Scientist: The design is an antibody Fv against sulfurtransferase TusA from Pseudomonadota.

The target sequence is: MTTSILDISINHHLDTQGLICPEPVMMLHRTVRKADGGDIIEILATDPATTRDIPNFCRHLGHTLVHQETLNDAPTYRYLVKKKSA

The starting design is: VH: QVQLVESGGGVVRPGRSLRLSCAASGFTVSDYIMNWVRQAPGKGLEWVAYIKEKTGKQYYRDSVKGRFTISRDDSKNTLYLQMNSLRTEDTAVYYCARLSIKLDRKKAKLDVNNVWGLGTTVTVSS VL: DIVMTQSPLSLSVTPGEPASISCRSSQSVLDKSRLSALDWYLQKPGHSPQLLIYLGSSRFSGVPDRFSGSGSGTEYTLKISRVEAEDVGVYYCMQIVQVPLTFGQGTKLEIK

The two are predicted to dock like this:
């Protein structure tokens, strides 16, 4: 297998597709609680409210939104969140 | 102020050799995968080779394997492309480029510091 | 090798109007973490390529918000909501999921 020039490792995968506010952020709270400091969490979501709610979650709690994108599907959103270090 | 500056291009006949240099400033080349990309006159972009960070493992497109060697000199922070047995189809502008996308875990952000040099021209003609 | 096919290869656009460029890959360009290893570049006349969009949809620093990228897996689209004179040049998609790294053929954008 050839080495990828893209070098991003994800520690936790959270699938909230089909769920609506407040459920995606509630699940993110639970996932962050289980994660270690510095872990990267991928979130998949279809609720457009998450485009506001997940950045706000990170800002209010001191976590970092590392990446956010909109996929070509109906739409699906992907977020990469880093849990703050202790 | 990250910068890449290529040099060493020229006009040569088929079968000859050239060595291209790429001087880097503002970052340490051995920390990143470093690439050569070429563009024939009036044509599109074509990846040529890269050298892996730290280990220095090299990868090449098939059409240059055995003829071209990518290398780096960490003490000079410089990337090289040794081009042997040159052919007319190797005629191109050659760019060095840093194309990696990495997660910087300390800064908690993606390092997308994409950098291209201005290019150096290689012309292979009889 | 992953073949990247762009459409159209040439595009002539009236200023202020939208433009759309597609890029199709012969294999998925999702990496092991399911991120789109697909970048878009603009090469303005006489210049080196410059990154516009990375990871399929993320705008590079300093790129105007009239540029957007979308897609998943094998089909990707670059859109310009309102073309300006400074947007002239050749647009390339590039996959970075595996070696050899490969570009699309390029799409030349001109002002009508």
């Amino acid at each position: 297998m050839t080495t990828s020039i893209l070098d991003i490792s994800i520690n936790h995968h959270l699938d909230t597709q089909g769920l609506i506010c407040p459920e995606p952020v509630m699940m993110l709270h639970r996932t962050v609680r289980k994660a270690d400091g510095g872990d990267i969490i991928e979130i998949l979501a279809t609720d457009p409210a998450t485009t506001r709610d997940i950045p706000n979650f990170c800002r209010h709690l001191g976590h970092t939104l590392v990446h956010q994108e909109t996929l070509n599907d109906a739409p699906t959103y992907r977020y990469l969140v880093k849990k703050k270090s202790a | 102020q990250v910068q890449l500056v290529e040099s060493g291009g020229g006009v040569v006949r088929p079968g000859r050799s050239l060595r291209l240099s790429c001087a880097a400033s503002g970052f340490t080349v051995s920390d990143y995968i470093m690439n050569w990309v070429r563009q024939a006159p009036g044509k599109g972009l074509e990846w040529v080779a890269y050298i892996k960070e730290k280990t220095g493992k090299q990868y090449y497109r098939d059409s240059v394997k055995g003829r071209f060697t990518i290398s780096r000199d960490d003490s000079k922070n410089t990337l090289y492309l040794q081009m042997n047995s040159l052919r007319t189809e190797d005629t191109a502008v050659y760019y060095c480029a840093r194309l990696s996308i990495k997660l910087d875990r300390k800064k908690a952000k993606l390092d997308v510091n994409n950098v291209w040099g201005l290019g150096t021209t290689v012309t292979v003609s009889s | 090798d992953i073949v990247m096919t762009q459409s159209p290869l040439s595009l002539s656009v009236t200023p202020g109007e939208p433009a759309s460029i597609s890029c199709r890959s012969s294999q998925s360009v999702l990496d092991k973490s399911r991120l789109s290893a697909l970048d878009w570049y603009l090469q303005k006349p006489g210049h080196s390529p410059q990154l516009l969009i990375y990871l399929g949809s993320s705008r590079f620093s300093g790129v105007p918000d009239r540029f957007s990228g979308s897609g998943s897996g094998t089909e990707y689209t670059l859109k310009i909501s309102r073309v300006e004179a400074e947007d002239v040049g050749v647009y390339y998609c590039m996959q970075i999921v595996q070696v050899p790294l490969t570009f699309g053929q390029g799409t030349k954008l001109e002002i009508k």

How does it sit?

Colleague: Every structure and outcome here is a prediction, and none is a measurement. Numbering runs sequentially along each chain. The antibody gathers around the target's N-terminal loop. Heavy I33, light I96 and light L101 surround target I5, while heavy I101, light D31 and light L55 lie against target L6. In CDR-H3, heavy I101 and L103 form backbone hydrogen bonds with target D7, and heavy L103, A108 and L110 cover strand residues including target I40, T64 and V66. CDR-L1 reaches target I8, I10 and R78.

Scientist: What does heavy S100G do?

Colleague: It is computed to be favorable and becomes the parent sequence. This CDR-H3 position only grazes target I5 as either residue, but heavy K52 gains a hydrogen bond to target S4 and light I96 meets target L6. Glycine may give the loop room or flexibility to settle.

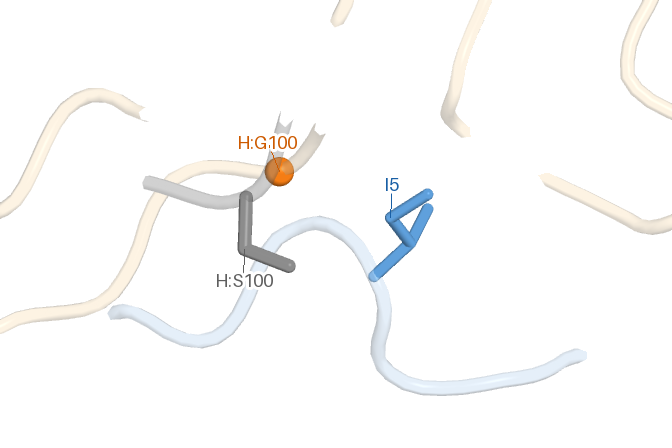
Heavy S100G near target I5, with the old side chain in gray, the new in orange and target residues in blue. Throughout, dashed lines are the polar contacts of just the one model drawn; the text follows the consensus of the predictions, so the two can differ.

Scientist: And light I96F, in CDR-L3?

Colleague: That variant is computed to be unfavorable. Isoleucine rests on target L6, and phenylalanine reaches both I5 and L6. CDR-L1 gains contacts too, but the heavy R105 backbone loses its hydrogen bond to target K82. Accommodating the ring may disturb the wider fit.

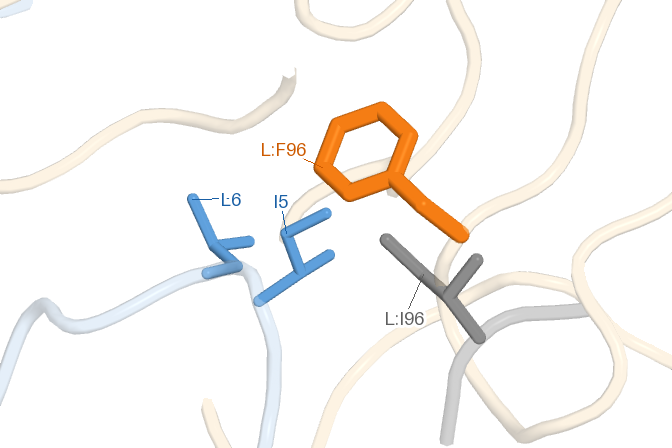
Light I96F beside target I5 and L6.

Scientist: What about reversing a charge with heavy K57E?

Colleague: The computed effect is neutral, so the parent sequence stays. Neither side chain at this CDR-H2 position keeps contact with the target, which probably explains the tolerance.

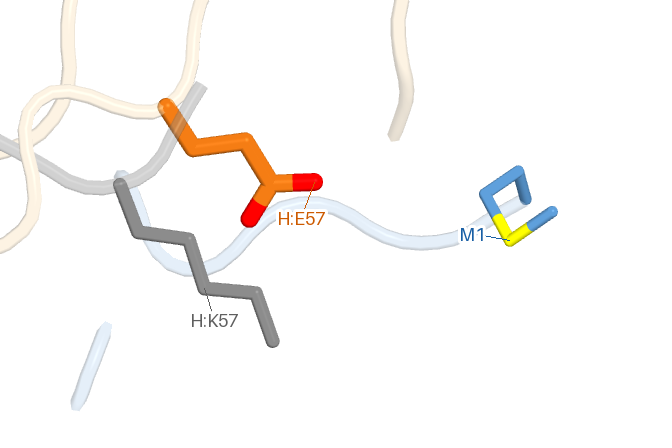
Heavy K57E, shown with target M1.

Scientist: How does heavy K52N fare in the same loop?

Colleague: Predicted binding is essentially unchanged, and lysine is retained. Asparagine gives up the hydrogen bond to target S4, and heavy Y50 loses its bond to target T3. Those particular bonds seem to contribute little, perhaps because water can replace them.

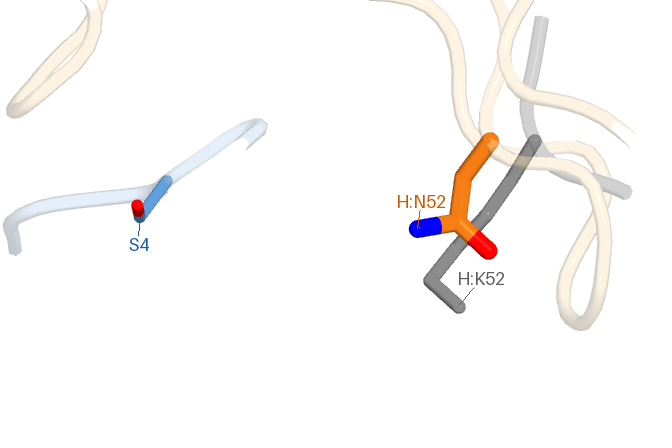
Heavy K52N near target S4.

Scientist: What happens with heavy A108L, in CDR-H3?

Colleague: It is computed to be unfavorable. Alanine sits against target T64, whereas leucine only brushes T64 and K82. Some contacts form elsewhere, but heavy L110 leaves target H67 and light S57 loses its bond to target E69. Extra bulk may prevent close seating on the strands.

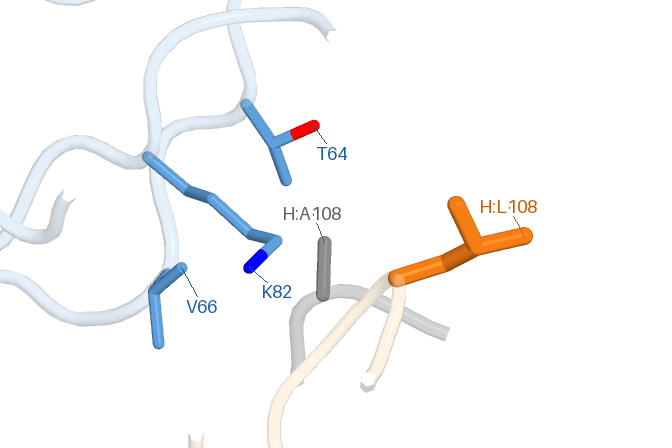
Heavy A108L with target T64, V66 and K82.

Scientist: And heavy N35R, in CDR-H1?

Colleague: The prediction is unfavorable. Arginine presses on target I5, which asparagine hardly reaches, but hydrogen bonds from heavy K52, I101 and R105 to target S4, I5 and K82, respectively, disappear. Heavy E53 also approaches the similarly negative target D7. A long, charged residue seems poorly suited beside this hydrophobic side chain.

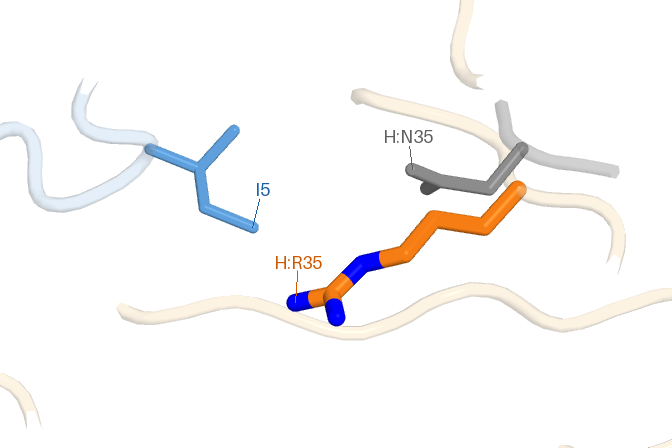
Heavy N35R beside target I5.

Scientist: What does heavy R105V do?

Colleague: This CDR-H3 mutation is computed to be unfavorable. Valine preserves the backbone's bond to target K82 but loses arginine's hydrogen bond to the backbone of target S9. The position appears to benefit from a long side chain that can donate hydrogen bonds.

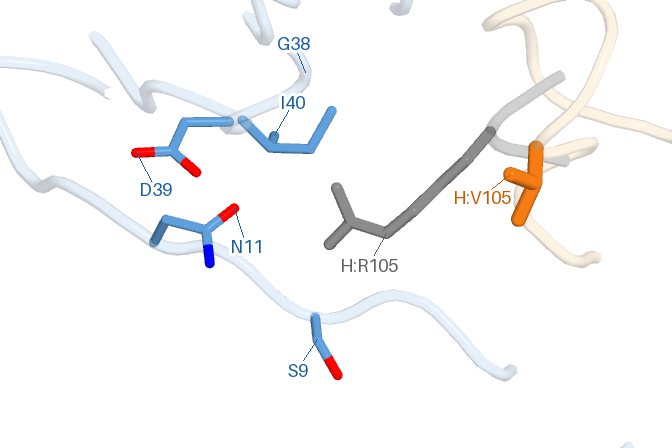
Heavy R105V among target S9, N11, G38, D39 and I40.

Scientist: How about heavy Y50A, in CDR-H2?

Colleague: It is computed to be neutral and is not carried forward. Tyrosine's hydrogen bond to target T3 and contact with I5 vanish, as does the heavy K52 bond to target S4. Light S57 gains a bond to the target T70 backbone. That might compensate, but the contacts do not clearly explain the tolerance.

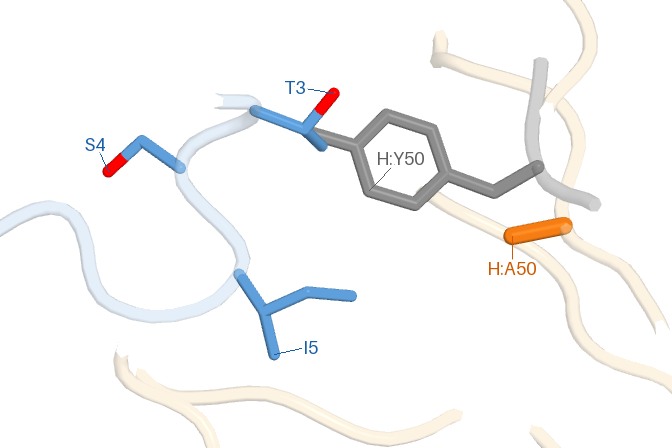
Heavy Y50A with target T3, S4 and I5.

Scientist: What comes of heavy A108Y?

Colleague: The computed change is unfavorable. Tyrosine trades alanine's close fit on target T64 for glancing contact with T64, V66 and K82. Together with the leucine variant, this suggests that size is the difficulty, whether the side chain is aliphatic or aromatic.

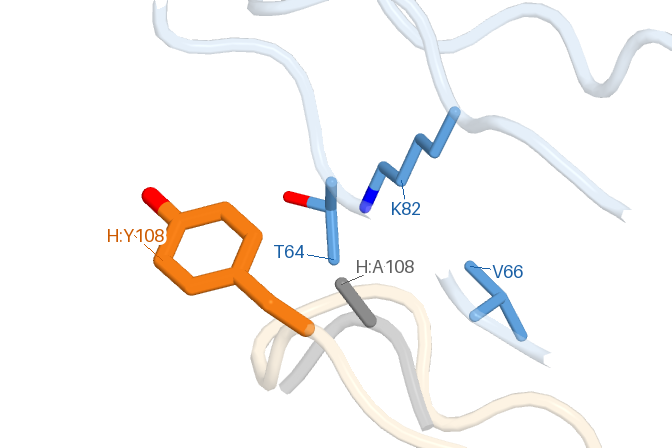
Heavy A108Y with target T64, V66 and K82.

Scientist: And heavy I33D, in CDR-H1?

Colleague: That is computed to be unfavorable. Both residues lie against target I5, but aspartate puts a charge beside a hydrocarbon, probably at a cost in lost hydration. Heavy E53 also nears the like charge of target D7, and heavy R105 loses its backbone bond to target K82.

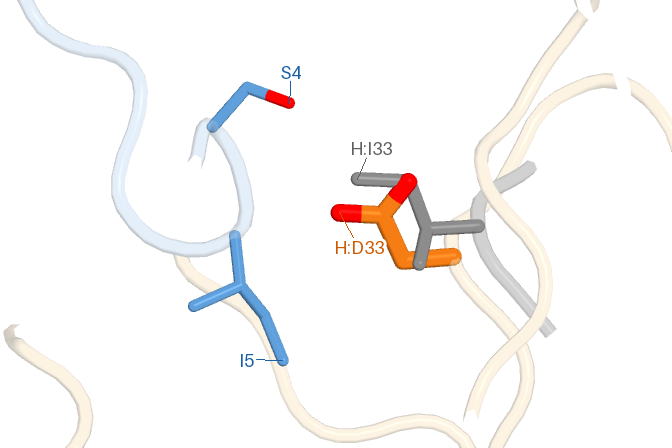
Heavy I33D near target S4 and I5.

Scientist: How does heavy G100M compare with the parent sequence?

Colleague: Unfavorably, in the prediction. Methionine lies against target I5 and D7, where glycine only skims I5, yet the heavy R105 bond to target K82 is lost. Filling this space may displace the rest of CDR-H3.

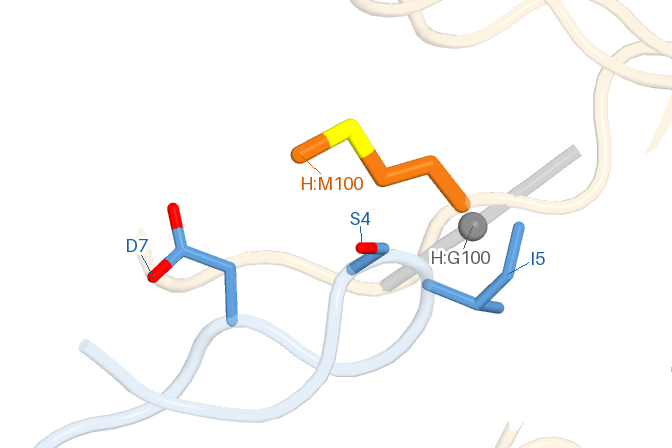
Heavy G100M with target S4, I5 and D7.

Scientist: What about heavy L99I, next door?

Colleague: It is computed to be unfavorable, although the residues are isomers. Isoleucine makes fuller contact with target I5, while heavy L110 comes off target V66. Branching closer to the backbone may alter the loop's shape.

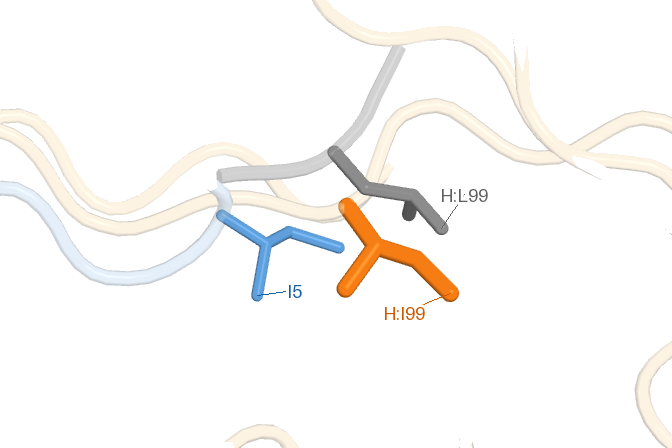
Heavy L99I beside target I5.

Scientist: What does heavy K52R do?

Colleague: It is computed to be strongly favorable and joins heavy S100G in the parent sequence. Where lysine bonds to target S4, arginine bonds specifically to its backbone. Heavy Y50 likewise switches to the backbone of target T3, light A37 meets target L6, and light S57 meets target L71. Arginine's reach and flat array of donors may position the target loop in a way that lysine and asparagine cannot.

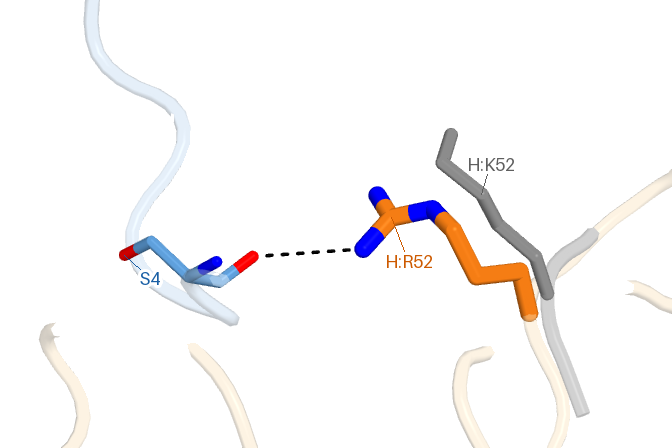
Heavy K52R near target S4.

Scientist: And light D31V, in CDR-L1?

Colleague: The mutation is computed to be unfavorable. Contact with target L6 persists, and heavy R105 gains a bond to target N11. However, heavy R52 and light S33 lose their bonds to the target backbone at S4 and I8, and light L35 leaves target I10. Aspartate may help organize its loop through polar interactions unavailable to valine.

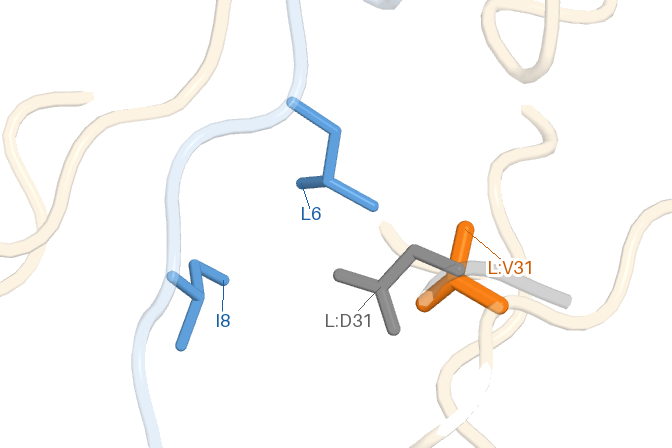
Light D31V with target L6 and I8.

Scientist: How does light V97S fare?

Colleague: Computed binding stays about the same, so valine remains. Either residue at this CDR-L3 position only brushes target T3 and S4, and polarity seems to matter little there.

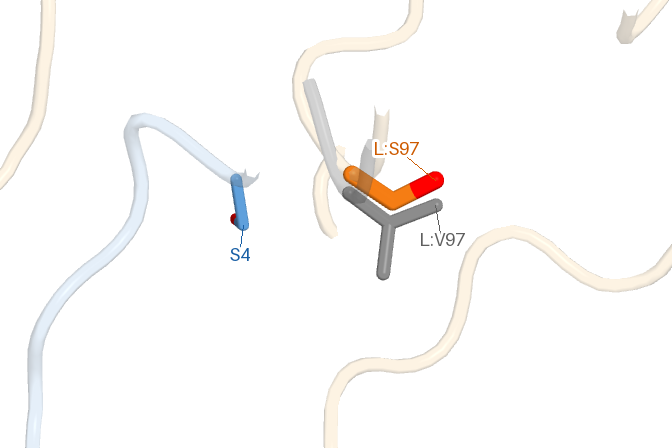
Light V97S near target S4.

Scientist: What happens with light S33N+L35F?

Colleague: This CDR-L1 pair is computed to be favorable and enters the parent sequence. Asparagine preserves serine's bond to the target I8 backbone and its contact with I10. Phenylalanine keeps leucine's contacts with target I8, I10 and R78 and extends to E69 and L80. CDR-H3 gains contacts with target N11, V66 and K82, while some others go, including the light S57 bond to target E69. The ring plausibly bridges the target's loop and strands more fully, but neither mutation appears alone, so the credit belongs to the pair.

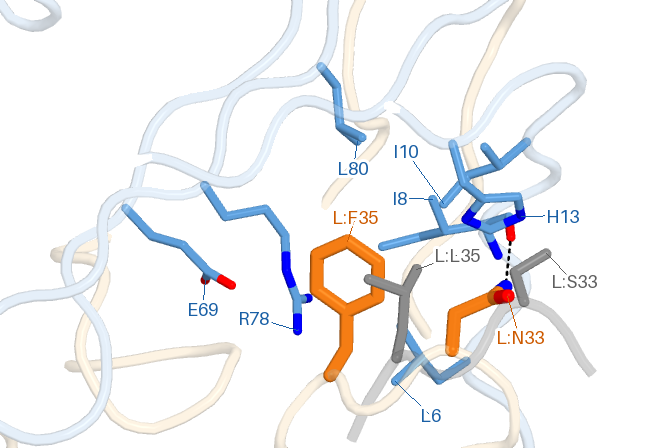
Light S33N+L35F among target residues including I8, I10, E69, R78 and L80.

Scientist: What about heavy G100N?

Colleague: The computed result is unfavorable. Asparagine, like glycine, scarcely reaches target I5, and the contacts of heavy L110 with target V66 and light A37 with target L6 disappear. Serine, methionine and asparagine all trail glycine, suggesting that the loop needs its small size or backbone freedom.

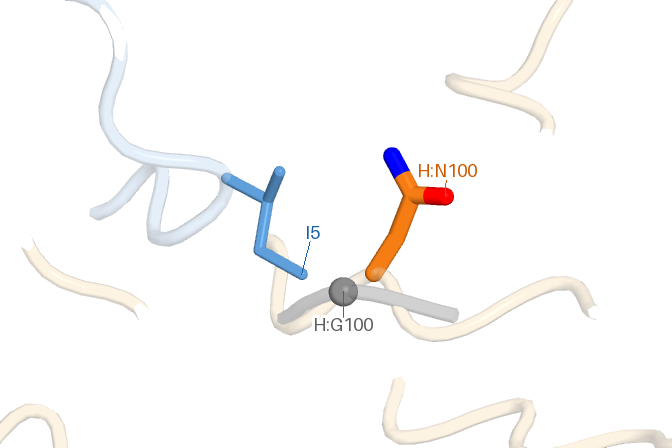
Heavy G100N near target I5.

Scientist: And heavy I101L+L103S?

Colleague: That pair is computed to be strongly unfavorable. Backbone pairing with target I5 and D7 survives, heavy L101 adds contact with target I8, and heavy S103 bonds to the target S9 backbone. But serine abandons leucine's hydrophobic contacts with target I40 and V66, and heavy R105 loses its bonds to target N11, G38 and K82. Gains elsewhere, including a salt bridge from light K32 to target D7, do not compensate. Uncovering the hydrophobic patch is a likely cause, though the mutations cannot be judged separately.

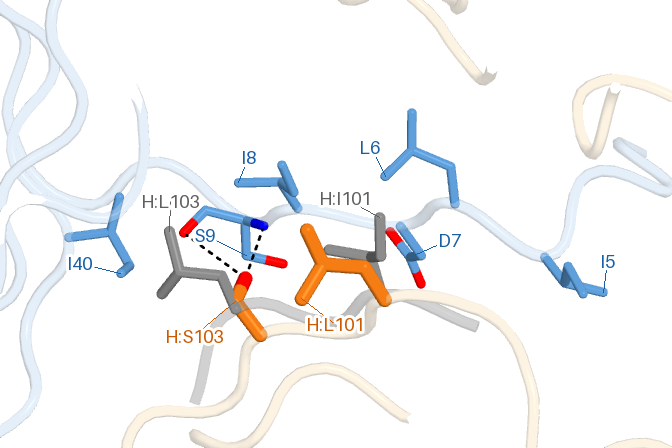
Heavy I101L+L103S with target I5 through S9 and I40, the old binder overlaid on the new pose.

Scientist: Which design comes out best overall?

Colleague: The one with heavy S100G+K52R and light S33N+L35F. Its predicted binding is far more favorable than the start's, and its interface is modelled with confidence.

Its sequence is: VH: QVQLVESGGGVVRPGRSLRLSCAASGFTVSDYIMNWVRQAPGKGLEWVAYIREKTGKQYYRDSVKGRFTISRDDSKNTLYLQMNSLRTEDTAVYYCARLGIKLDRKKAKLDVNNVWGLGTTVTVSS VL: DIVMTQSPLSLSVTPGEPASISCRSSQSVLDKNRFSALDWYLQKPGHSPQLLIYLGSSRFSGVPDRFSGSGSGTEYTLKISRVEAEDVGVYYCMQIVQVPLTFGQGTKLEIK

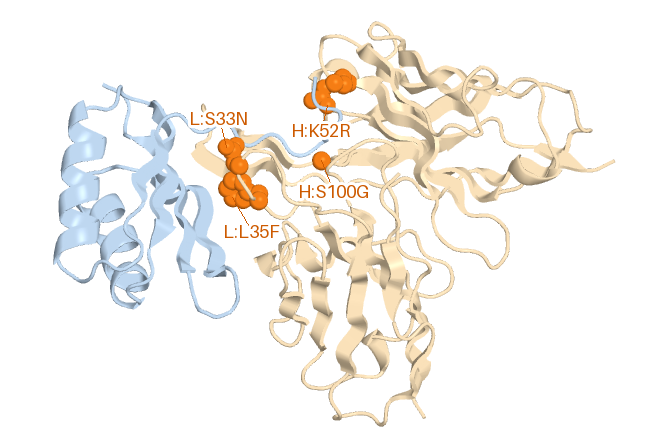
The final complex, with the target in pale blue, the binder in pale orange and side chains that differ from the start as orange spheres.

Scientist: So what does this target want from a binder?

Colleague: The predictions favor holding its N-terminal loop by the backbone while covering its hydrophobic side chains. Heavy I101 and L103 pair with that backbone, arginine at heavy 52 bonds to it at target S4, and light N33 does so at target I8. Nonpolar heavy I33, light I96 and light L101 enclose target I5. Toward the strands, the preferred design has leucines at heavy 103 and 110, a long donor at heavy 105, a small alanine at heavy 108, and aromatic light F35 together with N33. Glycine at heavy 100, leucine at heavy 99 and aspartate at light 31 appear to support the fit.

The predictions disfavor added bulk at heavy 100, heavy 108 and light 96, charge beside target I5 at heavy 33 or 35, and probably exposure of target I40 and V66. Heavy 50, heavy 57 and light 97 tolerate the mutations tried. Added local contact often accompanies a poorer prediction when contacts elsewhere are lost, so each mutation is best judged across the whole interface.